The target is the uncharacterized protein YycD from Bacillus subtilis.

Target sequence: MIKKYAITPNVDADGWFIEVENVAPTALYTSKDAAIEKAKQVAKENSPSKLVIYDQFKNVEEEHSF

Starting antibody Fv, with the heavy and light chains each numbered sequentially: VH: EVQLVQSGAEVKKPGSSVKVSCKASGGSFREALISWVRQAPGQGLEWMGGIVLLFDFENYAQKFQGRVTITADESTSTAYMELSSLRSEDTAVYYCARSDLYSGPGFDSWGQGTLVTVSS VL: NFMLTQPHSVSESPGKTVTISCTRSSGSIGSSSIYWYQQRPGSAPTTVIYRNSNRPSGVPDRFSGSIDSSSNSASLTISGLKTEDEADYYCQSVDRSNEPLVFGGGTKLTVL

The two are predicted to dock like this:
């Protein structure tokens, strides 16, 4: 089973959530790069996994498989 | 089944601090969100903040920012909430509650509650 | 943040059916999952509905949850009411704000 993670903006796009399995956001970061770095670390540790990174308009920006 | 067992009732003076513990058994502690929710006498539920070890992340409600500290010890599966600069309006029952991160942010377990009374 | 509004109190006779509403003030009720908690007097809350309509193990099937997009609300329905159902009931959802957990104000259910 592939675990799924996502980086999504908050309402004002001034913070970034790590979402797990497309359920409600769990961790909120003020730096998108910090959120991405942490999510990649967690995704690699929980391989097989997928990480989807959204932009501030909630469009897919990047996808990573681990 | 996950069980959450909290530390006992506390009586505190204004200006002091209280630290409440919440020991989890069953389930994954690392992949849980442990939240702290308080309830003043006759009032509703109020989220204070939470911690997720998987992401090394703590989040706090703005009302409590600067006064509350939430920590956890993975080796004992215990979360802690410390509330400082106590006032009489902090008199409440304090609950810990657990969410499974992969199932969503709703609580699947609640602690029994810890009454904190702040009086002069 | 959006708000979740519940009636302050509801009452009904044993054996009958009651519905407790939970109305979302802005944004769609369907954009996030809804959870329901029961709190009997003097006790900690327990979860009776998760992710809109699912029951945890041990919760009787006379408890059900639903979503109504036309009224932008969630509902907890309890059929075959028993005196032990007398409790406070809270709905909860999630917002993509800095304070993500949103509780309704609670509803006191009285069973005559």
């Amino acid at each position: 089973m592939i675990k799924k993670y996502a980086i999504t903006p908050n309402v004002d796009a001034d913070g970034w959530f790590i979402e797990v399995e497309n359920v409600a956001p769990t961790a909120l970061y003020t730096s998108k790069d910090a959120a991405i770095e942490k999510a990649k670390q967690v995704a690699k540790e929980n391989s097989p996994s997928k990480l989807v990174i959204y932009d501030q308009f909630k469009n897919v920006e990047e996808e990573h498989s681990f | 089944e996950v069980q959450l067992v909290q530390s006992g009732a506390e009586v505190k003076k204004p200006g002091s601090s209280v630290k409440v513990s919440c020991k989890a058994s069953g389930g994954s502690f690392r992949e849980a969100l442990i939240s702290w929710v308080r309830q003043a006498p006759g009032q509703g539920l109020e989220w204070m903040g939470g911690i997720v070890l998987l992401f090394d992340f703590e989040n706090y409600a703005q009302k409590f920012q600067g006064r509350v500290t939430i920590t956890a010890d993975e080796s004992t599966s215990t979360a802690y909430m410390e509330l400082s600069s106590l006032r009489s309006e902090d008199t409440a029952v304090y609950y810990c509650a657990r969410s499974d991160l992969y199932s969503g942010p709703g609580f699947d377990s609640w602690g029994q509650g810890t009454l904190v009374t702040v009086s002069s | 943040n959006f708000m979740l509004t519940q009636p302050h109190s509801v009452s009904e006779s044993p054996g009958k059916t009651v519905t407790i509403s939970c109305t979302r003030s802005s944004g769609s009720i369907g954009s996030s999952s809804i959870y329901w908690y029961q709190q009997r007097p003097g006790s900690a809350p327990t979860t009776v509905i998760y992710r809109n309509s699912n029951r945890p193990s041990g919760v009787p099937d006379r408890f059900s949850g639903s979503i109504d997009s036309s009224s932008n609300s969630a509902s907890l329905t309890i059929s075959g009411l028993k005196t032990e159902d007398e409790a406070d009931y809270y709905c909860q959802s999630v917002d993509r704000s800095n304070e993500p957990l949103v509780f309704g104000g609670g509803t006191k259910l009285t069973v005559l």

All the structures and binding effects described here are computed, not measured.

## Step 1: Heavy Gly104 to Ala

Here's the takeaway for heavy Gly104 to Ala: predicted binding holds steady. The glycine, in CDR-H3, only grazes target Val23, while alanine's methyl group rests against it. That small hydrophobic contact brings no clear benefit, so the starting design stays.

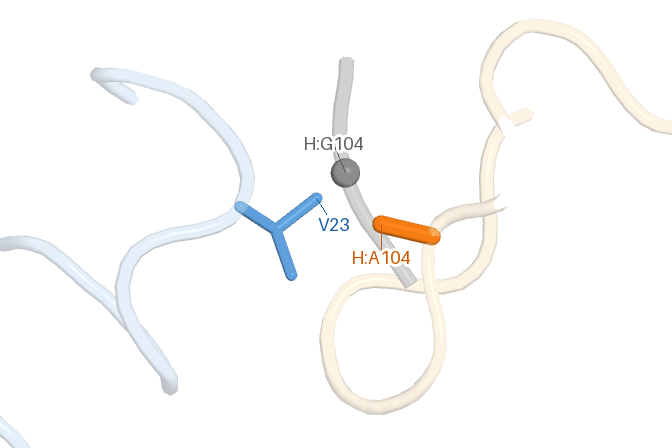
Heavy Gly104 to Ala beside target Val23, with the old side chain in gray, the new one in orange and the target's residues in blue. Throughout, dashed lines are the polar contacts of just the one model drawn; the text follows the consensus of the predictions, so the two can differ.

## Step 2: Light Val94 to Phe

Within the binder, changing light Val94 to Phe leaves predicted affinity about the same. This CDR-L3 valine touches target Ala24, and the larger ring also reaches Pro25. The extra coverage appears to add little, and valine stays.

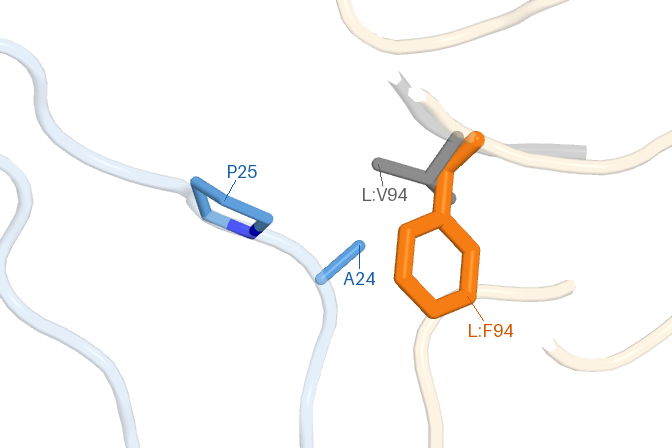
Light Val94 to Phe, with target Ala24 and Pro25.

## Step 3: Heavy Leu101 to Tyr

For predicted binding, heavy Leu101 to Tyr is neutral. In CDR-H3, leucine lies against target Thr26. Tyrosine instead meets target Val20 and Ala27 and hydrogen bonds to the backbone of Ile18 and Ala27. Losses elsewhere, including heavy Glu31's salt bridge to target Lys3, may cancel those gains. Leucine is retained.

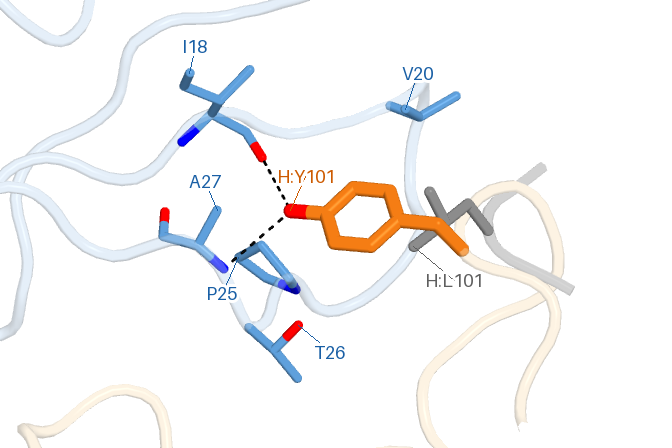
Heavy Leu101 to Tyr, with target Ile18, Val20, Thr26 and Ala27.

## Step 4: Heavy Pro105 to Leu

If heavy Pro105 to Leu is engineered into this binder, the target is predicted to find it a tighter partner. The CDR-H3 proline contacts target Ala24, whereas leucine covers both Ala24 and Pro25. Light Val94 also shifts from target Ala24 to Pro25. A longer, more flexible hydrophobic side chain probably fits this nonpolar stretch of strand better. This becomes the best design so far.

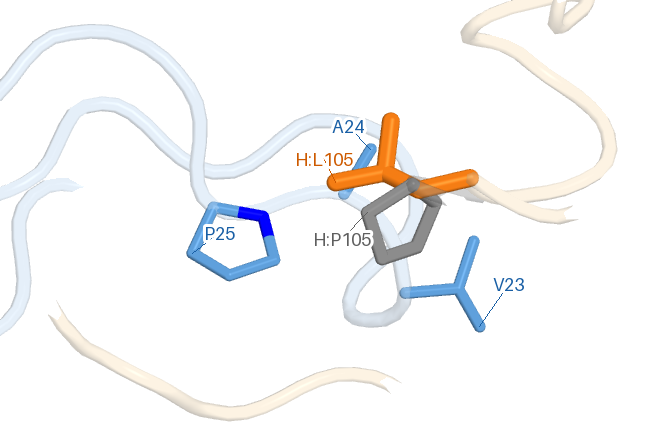
Heavy Pro105 to Leu, with target Val23, Ala24 and Pro25.

## Step 5: Light Val94 to Glu

The takeaway for light Val94 to Glu is that computed binding hardly moves. Valine's contact with target Pro25 disappears, and glutamate merely brushes target Val23. With both a ring and a charge tolerated, this position seems to contribute little. Valine remains.

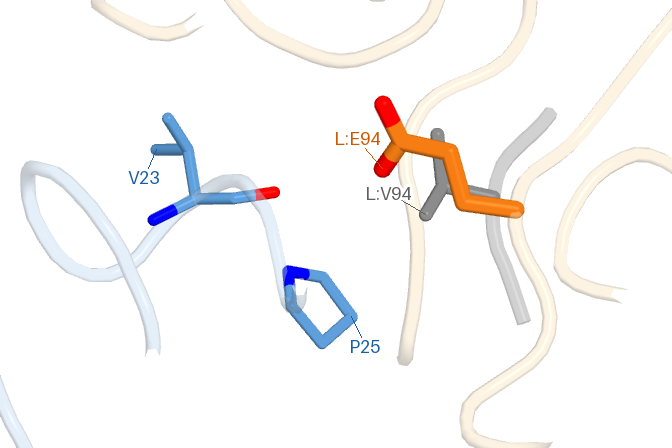
Light Val94 to Glu, with target Val23 and Pro25.

## Step 6: Heavy Phe55 to Trp

Changing heavy Phe55 to Trp decreases the binder's predicted affinity. This CDR-H2 phenylalanine nestles between the target's strands and helix, against Tyr5, Ile18, Val20, Thr26, Lys38 and Val42. Tryptophan adds target Ala27 and Ala39, plus hydrogen bonds with Thr26 and Tyr29, but loses Val20. The bulkier ring may sit less comfortably in this largely hydrophobic site, and it is not kept.

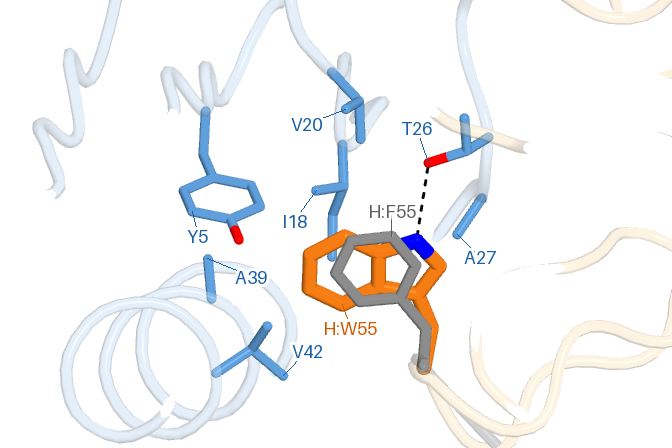
Heavy Phe55 to Trp, with target Tyr5, Ile18, Val20, Thr26, Ala27, Ala39 and Val42.

## Step 7: Light Arg96 to Ile

For modelled binding, light Arg96 to Ile is highly detrimental. The CDR-L3 arginine lies along target Phe17 and Pro25 and forms a salt bridge with Glu19. The isoleucine variant cannot be placed reliably on the target, so its contacts are unknown. Losing the charge pair is a plausible cause, and arginine stays.

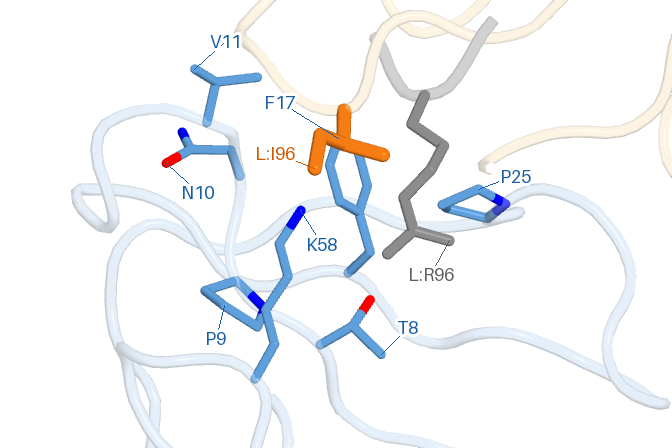
Light Arg96 to Ile, with target residues including Val11, Phe17 and Pro25.

## Step 8: Heavy Glu31 to Tyr

With heavy Glu31 to Tyr built in, the binder is expected to be a looser partner. The CDR-H1 glutamate forms a salt bridge with target Lys3, while tyrosine touches and hydrogen bonds to target Asn46. That neutral contact appears to be a poor replacement for the charge pair, so glutamate is retained.

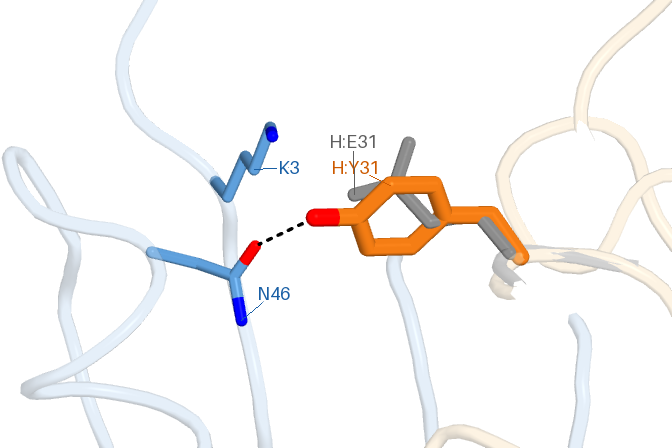
Heavy Glu31 to Tyr, with target Lys3 and Asn46.

## Step 9: Heavy Phe57 to Met

Here's the takeaway for heavy Phe57 to Met: modelled binding stays about level. The CDR-H2 ring rests on target Thr26 and Ala27, and methionine keeps only Ala27. Gains elsewhere, such as a salt bridge from heavy Arg30 to target Glu45, may compensate. The substitution is not carried forward.

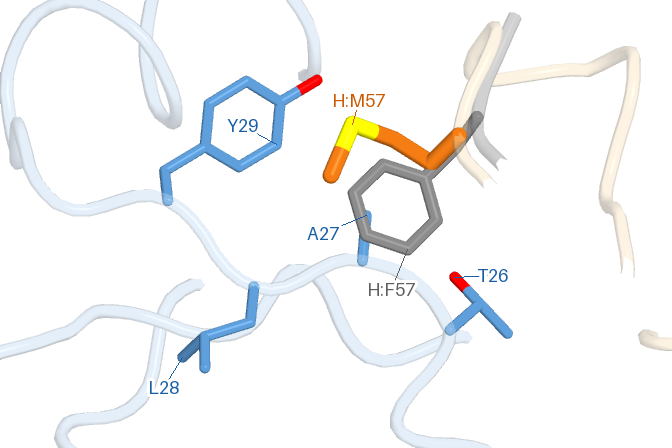
Heavy Phe57 to Met, with target Thr26, Ala27, Leu28 and Tyr29.

## Step 10: Heavy Tyr102 to Phe

Within the binder, the heavy Tyr102 to Phe change lowers computed affinity. In CDR-H3, tyrosine contacts target Lys3, Tyr5, Val20 and Glu21, and hydrogen bonds to Tyr5. Phenylalanine loses that bond and the Glu21 contact while keeping the rest. This suggests the hydroxyl itself matters, and tyrosine stays.

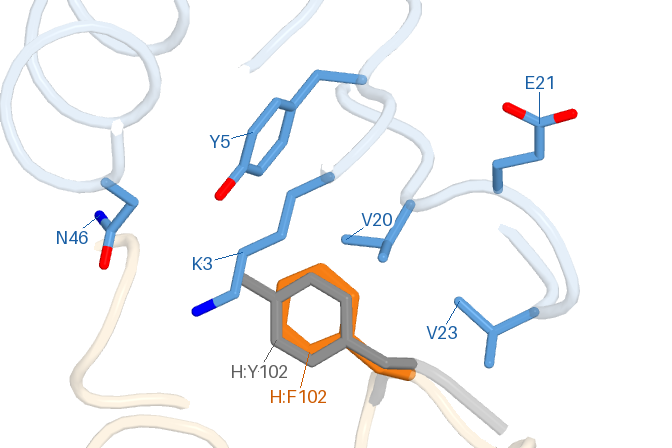
Heavy Tyr102 to Phe, with target residues including Lys3, Tyr5, Val20 and Glu21.

## Step 11: Heavy Gly104 to Ala

Heavy Gly104 to Ala, now made next to heavy Leu105, is detrimental to predicted binding. Glycine skims target Val23, while alanine only just reaches target Asn22. Heavy Leu105 loses target Ala24, and heavy Glu31 loses its salt bridge to target Lys3. The same substitution is neutral in step 1, so the loop may need glycine's flexibility more once leucine is its neighbor. Glycine remains.

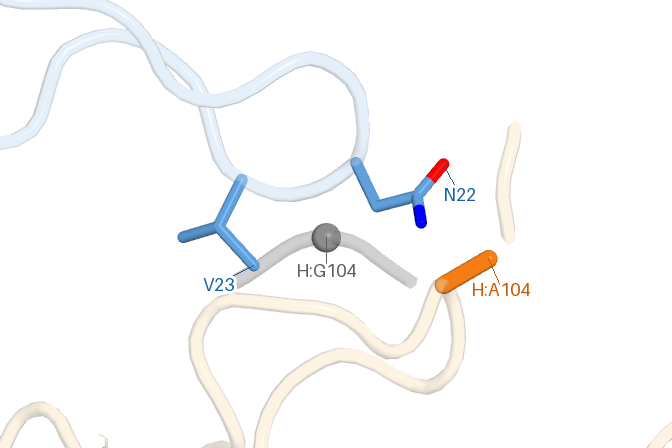
Heavy Gly104 to Ala, with target Asn22 and Val23.

## Step 12: Heavy Ser103 to Tyr

If heavy Ser103 to Tyr is introduced, the target is expected to find an essentially unchanged partner. Both side chains make only glancing contact with target Val23 from CDR-H3. The ring apparently finds little to hold, so serine stays.

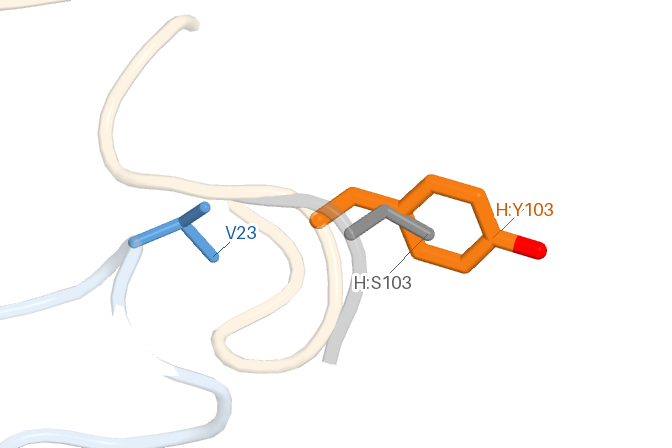
Heavy Ser103 to Tyr, with target Val23.

## Step 13: Heavy Phe57 to Tyr

The takeaway for heavy Phe57 to Tyr is that predicted binding improves. Tyrosine preserves the ring's contacts with target Thr26 and Ala27, extends to Leu28 and hydrogen bonds to that residue's backbone. Its hydroxyl probably supplies an anchor on the strand that neither phenylalanine nor methionine can offer. This is now the best design so far.

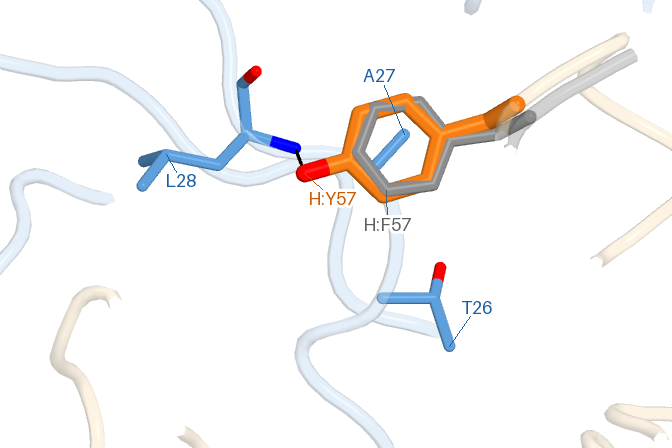
Heavy Phe57 to Tyr, with target Thr26, Ala27 and Leu28.

## Step 14: Light Glu99 to Gly

Changing light Glu99 to Gly increases the binder's predicted affinity. The CDR-L3 glutamate has no consistent contact with the target, and glycine scarcely reaches target Phe17, so direct contacts don't explain the gain. Elsewhere, light Arg51 now meets target Val23, and light Ser97's backbone hydrogen bonds to target Asn10. Glycine may let the loop settle more favorably. The substitution joins the best design so far.

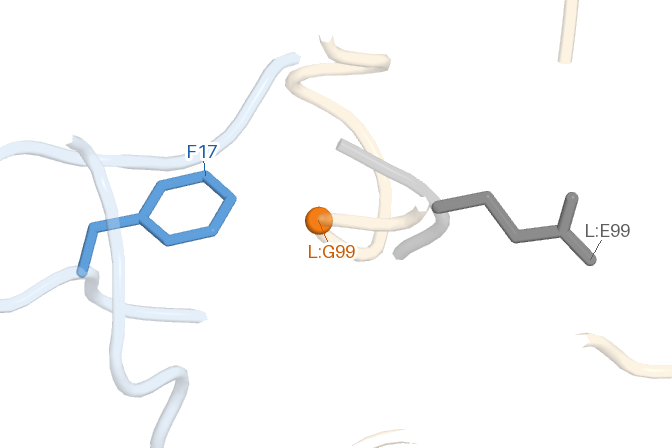
Light Glu99 to Gly, with target Phe17.

## Step 15: Light Ser97 to Thr

For computed binding, light Ser97 to Thr is neutral. Both residues hydrogen bond to target Asn10 through the CDR-L3 backbone, which may explain why an extra side-chain methyl matters little. Serine is retained.

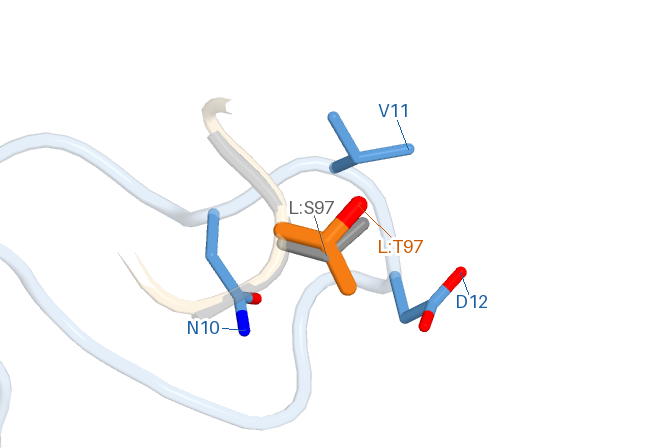
Light Ser97 to Thr, with target Asn10, Val11 and Asp12.

## Step 16: Heavy Asp56 to Gln

With heavy Asp56 to Gln in place, the binder is predicted to be a slightly looser partner. The CDR-H2 aspartate only brushes target Lys38, whereas glutamine hydrogen bonds to it. However, a negative charge near that lysine is gone, heavy Phe55 loses contact with it, and heavy Tyr57 loses its hydrogen bond to target Leu28. These costs may outweigh the new bond, and aspartate stays.

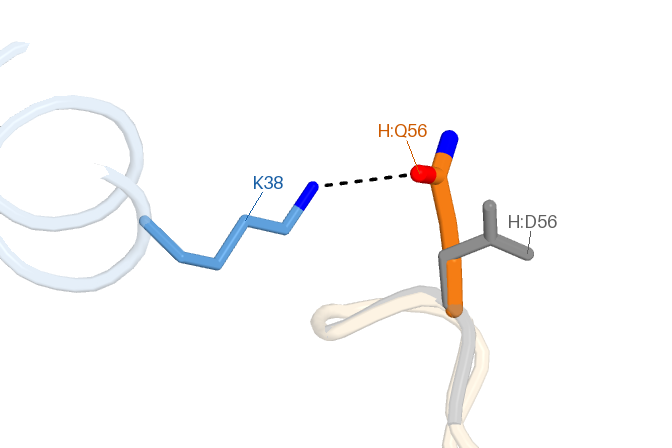
Heavy Asp56 to Gln, with target Lys38.

## Step 17: Light Arg96 to His

Here's the takeaway for light Arg96 to His: predicted binding deteriorates sharply. Histidine keeps arginine's backbone hydrogen bond with target Val11 and its contact with Pro25, but loses the salt bridge to Glu19. Heavy Phe55 and Tyr57 also lose contacts. Histidine is shorter and mostly uncharged, so this result, like isoleucine's, suggests a need for arginine's reach and charge. Arginine remains.

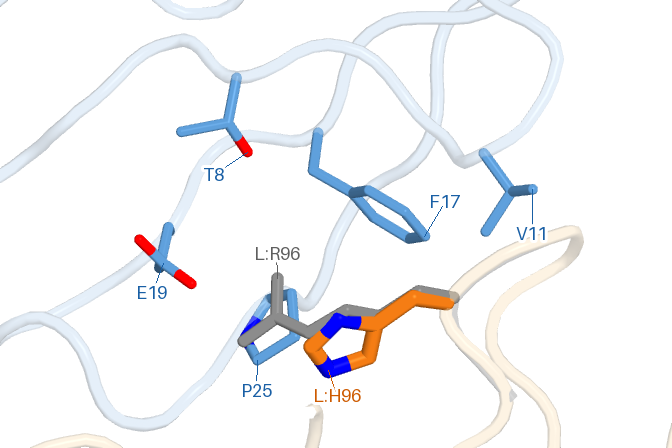
Light Arg96 to His, with target Thr8, Val11, Phe17, Glu19 and Pro25.

## What YycD wants from a binder

The best design overall combines heavy Pro105 to Leu, heavy Phe57 to Tyr and light Glu99 to Gly. It is predicted to bind far better than the start, with a confidently modelled interface.

Final sequence: VH: EVQLVQSGAEVKKPGSSVKVSCKASGGSFREALISWVRQAPGQGLEWMGGIVLLFDYENYAQKFQGRVTITADESTSTAYMELSSLRSEDTAVYYCARSDLYSGLGFDSWGQGTLVTVSS VL: NFMLTQPHSVSESPGKTVTISCTRSSGSIGSSSIYWYQQRPGSAPTTVIYRNSNRPSGVPDRFSGSIDSSSNSASLTISGLKTEDEADYYCQSVDRSNGPLVFGGGTKLTVL

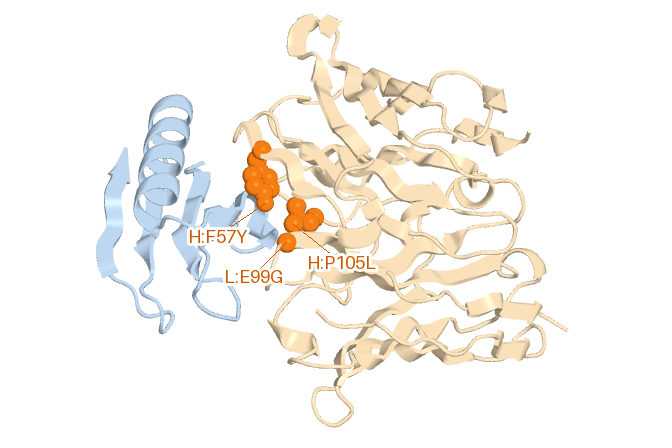
The whole final complex, with the target in pale blue, the binder in pale orange and the side chains that differ from the start as orange spheres.

The predictions favor well-fitted hydrophobic side chains: phenylalanine at heavy 55, between the target's strands and helix, and leucine at heavy 105, over target Ala24 and Pro25. They favor tyrosine at heavy 57 and 102, where hydroxyls can reach the target's Leu28 backbone and Tyr5, respectively.

They also favor complementary charges, above all arginine at light 96 for target Glu19, then glutamate at heavy 31 for target Lys3 and, more mildly, aspartate at heavy 56 near target Lys38. Glycine is preferred at light 99, and at heavy 104 when leucine follows it.

The changes to avoid, by these predictions, are removing those charges, enlarging heavy 55 to tryptophan and dropping the hydroxyl at heavy 102. Light 94 and 97 and heavy 101 and 103 tolerate the substitutions tried, but extra bulk there brings no predicted gain.